Client: The target is a DNA-binding protein from Alphaproteobacteria.

Target sequence: MLSKPFMTTQEIAELLKVREPTVRSWIHHQELRAIRLGREFRVAVKDLEAFVNEHATRAPSSGRETKDG

Starting minibinder: SELERLEGELEDALESSRYLLELFEEEVDGVPPEEFEGFAAQMIEISERLEEELERLGARFPEYAEEVERLIAQLREMRRILRERVAEIRRAAQ

Modelled complex:
């Protein structure tokens, strides 16, 4: 478990070595739950861990695409 | 329209407030004392910003007034509990 209770989208991007717009896309498509604070987001570390685990155990990085409108 | 956009923002703030309260209920008893002040500080900051949005946006939509008032009361109670526990931890560390 990460010791930090919440992370920003920039912090998540740095942690996972992706671009920040990719993290915002996950939030927009409701794959990663977030609290919206104006133009910022806060992601609970428990939700980030669940997101990472789900994507690691379900499929490789390019496995099945989920359809979210 | 601007009114539809603002209503969407209010609905987002309501959902975020419910989620923050859910996280509080699920996590608060599992946070070790050495991490509690950092946890509480973030929860308090987030809840204060959500309350400000609920007050600002809620004033535009009287039909949401009961839910807005209920969530604000819950956010305030959560902050009261968090602050009291931080004070207890600080006293025990003296």
């Amino acid at each position: 478990m990460l010791s930090k209770p919440f992370m920003t989208t920039q912090e998540i991007a740095e942690l996972l070595k992706v671009r920040e717009p990719t993290v915002r896309s996950w939030i927009h498509h409701q794959e990663l739950r977030a609290i919206r604070l104006g133009r910022e987001f806060r992601v609970a570390v428990k939700d980030l861990e669940a997101f990472v685990n789900e994507h690691a155990t379900r499929a490789p990085s390019s496995g099945r695409e989920t359809k979210d409108g | 329209s601007e009114l539809e956009r603002l209503e969407g923002e209010l609905e987002d703030a309501l959902e975020s407030s419910r989620y923050l309260l859910e996280l509080f209920e699920e996590e608060v008893d599992g946070v070790p004392p050495e991490e509690f002040e950092g946890f509480a500080a973030q929860m308090i900051e987030i809840s204060e910003r959500l309350e400000e949005e609920l007050e600002r946006l809620g004033a535009r939509f009287p039909e949401y007034a009961e839910e807005v008032e209920r969530l604000i009361a819950q956010l305030r109670e959560m902050r009261r509990i968090l602050r009291e526990r931080v004070a207890e931890i600080r006293r025990a560390a003296q």

Consultant: The structures and binding effects here are all predictions, so experiments might show something different.

Client: In the binder's first helix, Tyr19 rests against target Arg33 and Ile35 and hydrogen-bonds to Asp47. What does Tyr19Gln do?

Consultant: It causes a large predicted loss. Glutamine only grazes target Ala34 and Ile35, and binder Leu50 loses contact with Ile35. A flexible amide probably cannot replace a ring that both covers surface and positions a hydroxyl.

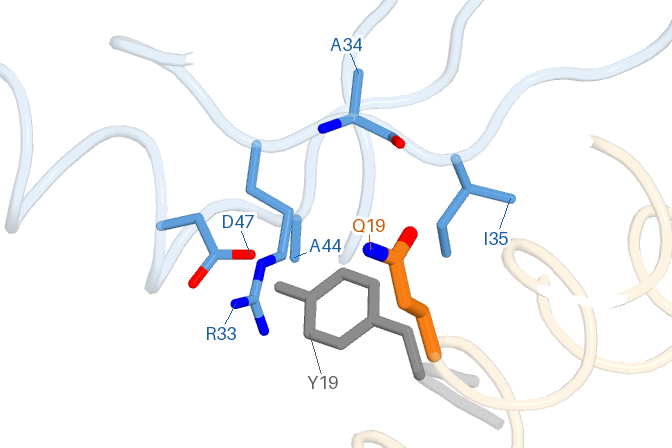
Tyr19Gln, with the old side chain in gray, the new one in orange, and target Arg33, Ala34, Ile35, Ala44 and Asp47 in blue. Dashes in these pictures mark polar contacts in a single prediction; the text counts only contacts that most of the models share.

Client: Further along that helix, Glu26 forms a salt bridge with target Lys46. How does Glu26Ser fare?

Consultant: Predicted binding is essentially unchanged, so the start remains the running best. Serine hardly reaches Lys46. The bridge seems dispensable here, perhaps because binder Glu27 pairs with the same lysine.

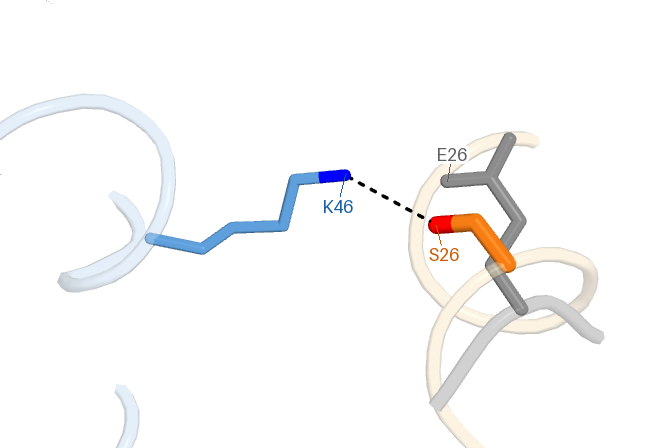
Glu26Ser beside target Lys46.

Client: In the binder's second helix, Leu50 sits against target Ile35 and Leu37. What about Leu50Tyr?

Consultant: That is predicted to be highly deleterious. The variant has no reliable placement on the target, so its contacts are unknown. Tyrosine may be too bulky or polar for this hydrophobic spot.

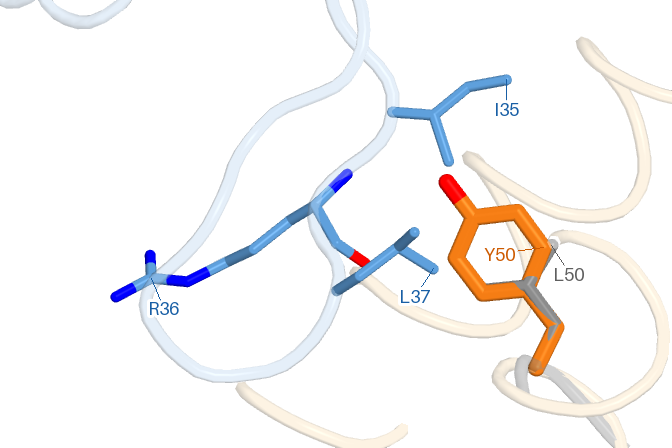
Leu50Tyr laid onto the earlier design's pose, with target Ile35, Arg36 and Leu37.

Client: And Tyr19Glu, replacing the ring that meets target Arg33, Ile35 and Asp47?

Consultant: It underperforms badly in silico. No trustworthy bound arrangement emerges. Glutamate could in principle pair with Arg33, but it likely sacrifices the ring's packing and brings negative charge near Asp47.

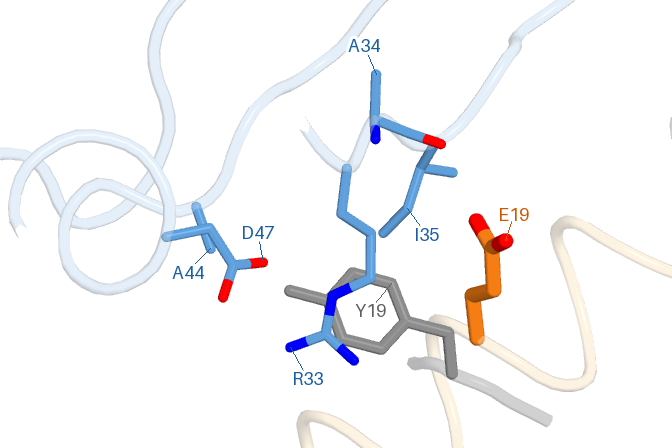
Tyr19Glu with target Arg33, Ala34, Ile35, Ala44 and Asp47.

Client: Binder Glu27, in the first helix, has its own salt bridge to target Lys46. What happens with Glu27Ser?

Consultant: The change is predicted to be neutral and is not kept. Serine makes no lasting contact with the target, which suggests this bridge can be spared while binder Glu26 remains.

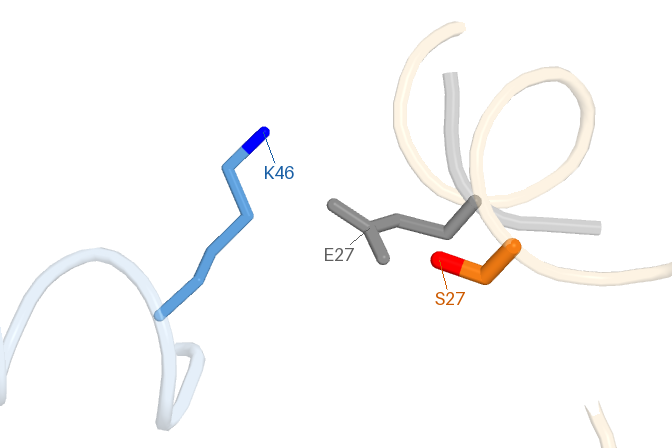
Glu27Ser near target Lys46.

Client: What if Glu27Arg reverses the charge on that partner of Lys46?

Consultant: It is predicted to be harmless, leaving the running best as it is. Arginine only brushes the target lysine, and its flexibility may let the positive charges stay apart.

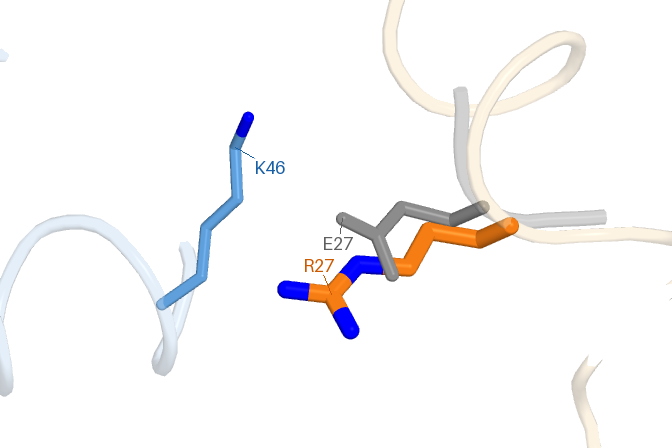
Glu27Arg near target Lys46.

Client: And Glu27Gln, turning the same bridging acid into an amide?

Consultant: Predicted binding is improved, and this variant becomes the running best. Glutamine lightly touches target Pro5 and Lys46. Those contacts do not explain the gain, nor does removing the negative charge, since serine and arginine do that too.

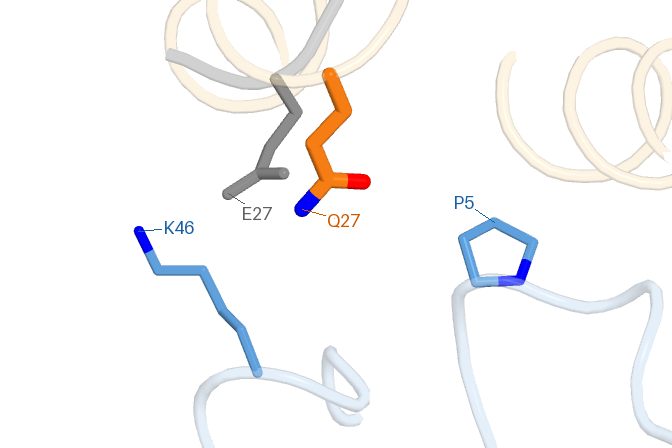
Glu27Gln with target Pro5 and Lys46.

Client: Glu35, in the binder's second helix, just skims target Leu2 and Ser3. What does Glu35Asp do?

Consultant: It outperforms the running best in silico, so Asp35 is carried forward with Gln27. The shorter acid has no persistent target contact in this variant, leaving the gain unexplained.

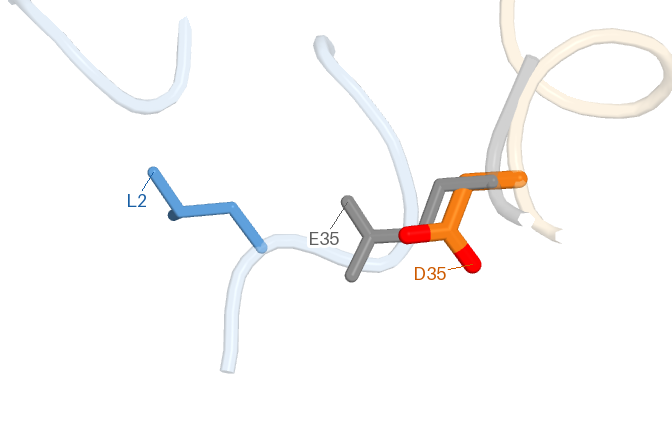
Glu35Asp near target Leu2.

Client: Met43, in the same helix, lies against target Phe6. How does Met43His compare?

Consultant: Predicted binding is sharply reduced. The binder sits differently, with histidine making only faint contact with target Ile35, Arg36 and Leu37. A rigid, more polar side chain may hold the original arrangement less well in this sequence.

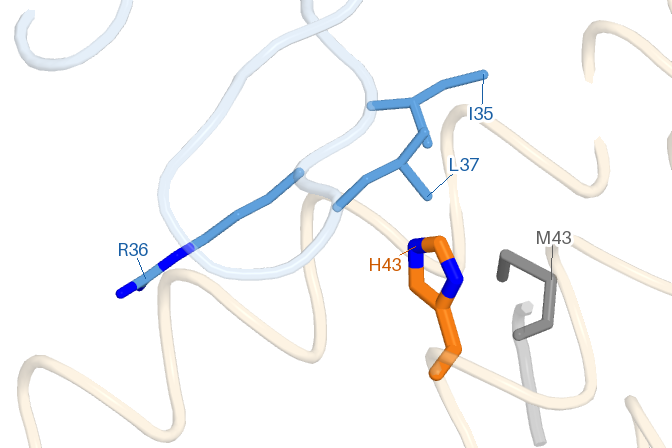
Met43His with target Ile35, Arg36 and Leu37, the old binder laid onto the new pose.

Client: Binder Arg49, also in the second helix, leans on target Leu37 and hydrogen-bonds to its backbone. It forms a salt bridge with target Glu40, though Arg42's positive charge is close. What about Arg49Ala?

Consultant: That is predicted to be harmful. Alanine still meets Leu37, but the hydrogen bond and salt bridge are gone. They probably outweigh any repulsion from Arg42.

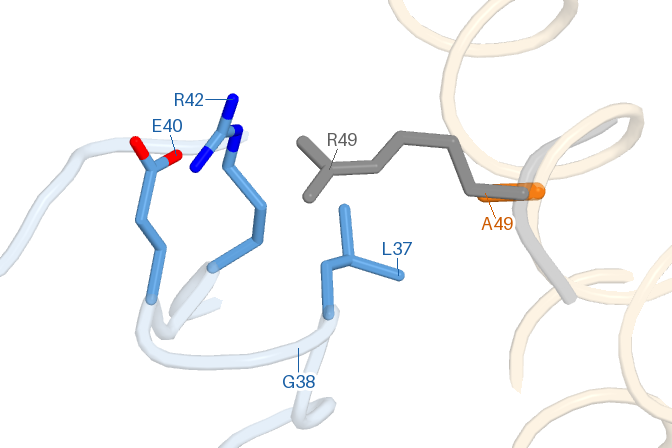
Arg49Ala with target Leu37, Gly38, Glu40 and Arg42.

Client: Back at the tyrosine touching target Arg33, Ile35 and Asp47, what does Tyr19Met give?

Consultant: A predicted loss. Methionine only grazes target Ala34 and Ile35, and other contacts shift. Binder Asp12 gains a salt bridge to target Arg36, and binder Ser16 bonds to that residue's backbone, while binder Glu26 replaces Glu15 as the partner of target Arg33. Binder Ser16 and Leu20 lose their packing against target Ile35 and Phe6, respectively. Hydrophobicity alone apparently cannot replace tyrosine's shape and hydroxyl.

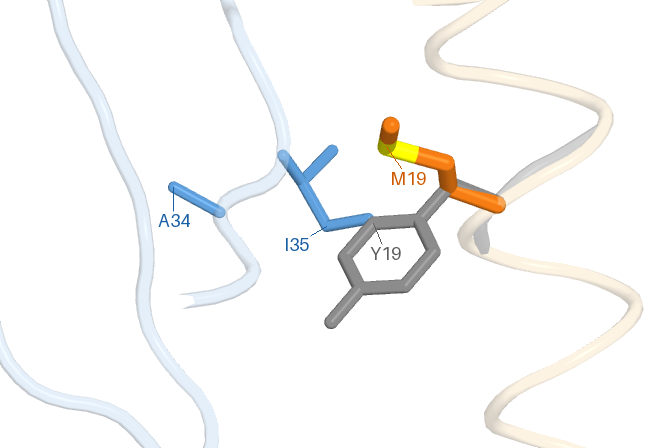
Tyr19Met with target Ala34 and Ile35, the old binder laid onto the new pose.

Client: And Arg49Met, replacing the arginine that engages target Leu37 and Glu40?

Consultant: It is predicted to be strongly deleterious. Like alanine, methionine keeps the Leu37 packing without either polar interaction, so arginine's charged tip appears to matter. The contacts do not show why methionine fares worse than alanine.

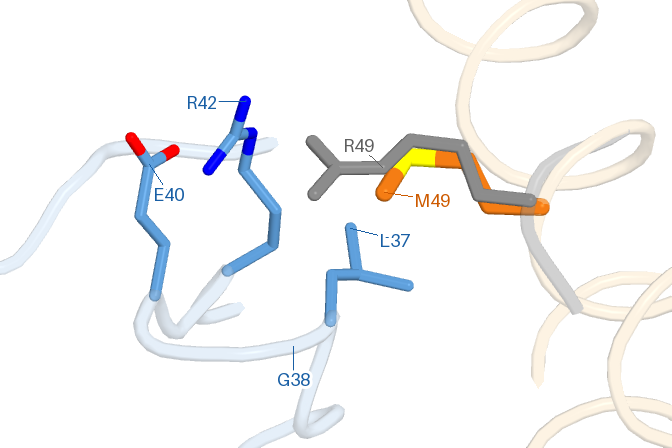
Arg49Met with target Leu37, Gly38, Glu40 and Arg42.

Client: Ser16 in the binder's first helix touches target Ile35, and Phe39 in its second touches target Pro5. What about Ser16Lys with Phe39Tyr?

Consultant: Together they bring a large predicted loss. Both new residues keep the same partners, so the contacts offer no clear cause. Lysine might crowd the interface, or the added hydroxyl might be poorly accommodated, but neither change can be singled out.

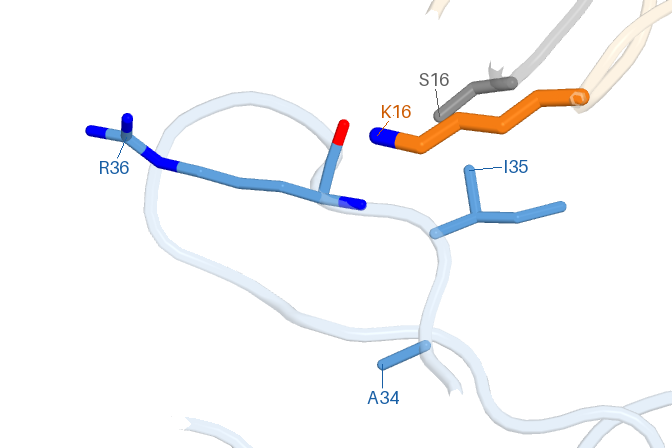
Ser16Lys with target Ala34, Ile35 and Arg36.

Client: Binder Glu26 still pairs with target Lys46. What does Glu26Asp do?

Consultant: It underperforms in silico. The shorter acid scarcely reaches Lys46. Serine loses that bridge without a predicted cost, but with Glu27 beside it. With Gln27 in place, the remaining bridge may matter more, or aspartate may simply suit the helix poorly.

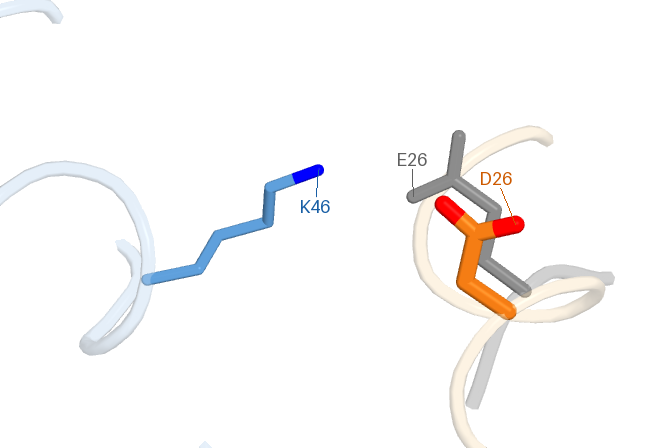
Glu26Asp beside target Lys46.

Client: Binder Met43 contacts target Phe6, while Glu53, further along the second helix, has no stable target contact in the running best. What about Met43His with Glu53Ile?

Consultant: The pair is predicted to be beneficial, and both changes enter the running best. His43 nestles against target Pro5 and Phe6, and Ile53 against target Leu37. Binder Ser16 gains a hydrogen bond to the backbone of target Arg36, while binder Tyr19 and Leu20 add packing against target Asp47 and Ile35, respectively.

Met43His alone is a large predicted loss on the same background, so Ile53 makes the difference when histidine is present. Its hydrophobic contact may steady the pose in which histidine fits. Whether Ile53 would help alone is unknown.

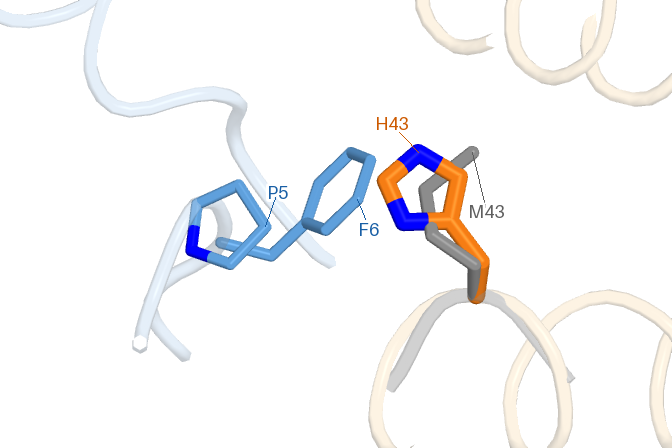
Met43His with target Pro5 and Phe6.

Client: Leu23, in the binder's first helix, also rests on target Phe6. How does Leu23Thr fare?

Consultant: Predicted binding is about the same, so leucine stays. Threonine keeps the Phe6 contact. Binder Tyr19 gains packing with target Ala34 and Ala44 and a hydrogen bond to Ala44's backbone, while binder Ile53 loses touch with target Leu37. These shifts may offset each other.

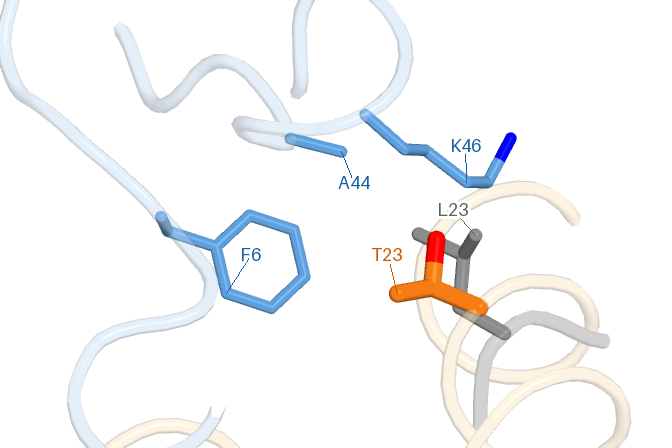
Leu23Thr with target Phe6, Ala44 and Lys46.

Client: Which design is best overall?

Consultant: The one carrying Glu27Gln, Glu35Asp, Met43His and Glu53Ile. It far outperforms the start in silico, and its interface is predicted with confidence.

Final sequence: SELERLEGELEDALESSRYLLELFEEQVDGVPPEDFEGFAAQHIEISERLEEILERLGARFPEYAEEVERLIAQLREMRRILRERVAEIRRAAQ

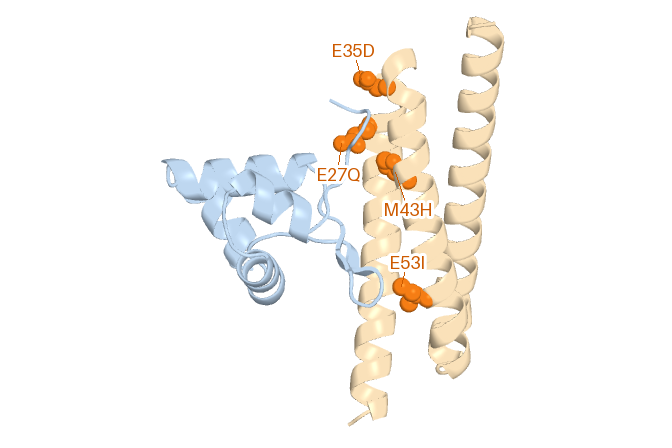
The whole final complex, with the target in pale blue, the binder in pale orange, and side chains that differ from the start as orange spheres.

Client: What does this target want from a binder?

Consultant: The predictions favor two helices covering the hydrophobic surface formed by target Pro5, Phe6, Ile35 and Leu37. Binder Leu20, Leu23, Phe39, Ile46, Leu50 and Ile53 supply nonpolar packing, though Leu20 and Ile46 are judged on contacts alone and position 23 tolerates threonine.

Around that patch, they favor tyrosine at binder position 19, reaching target Arg33, Ile35 and Asp47, and arginine at 49, engaging target Glu40 and the Leu37 backbone. Binder Ser16 and Gln42 add hydrogen bonds to the target's backbone. Near target Lys46, the preferred binder pairing is Glu26 with Gln27. Asp35 is also favored, and in the final design it lies against target Leu2 and Ser3.

In the binder, the predictions argue against replacing Tyr19 with a flexible side chain, removing Arg49's charged tip, enlarging Leu50 to tyrosine, shortening Glu26 to aspartate beside Gln27, or combining Lys16 with Tyr39. They favor His43 only in the company of Ile53.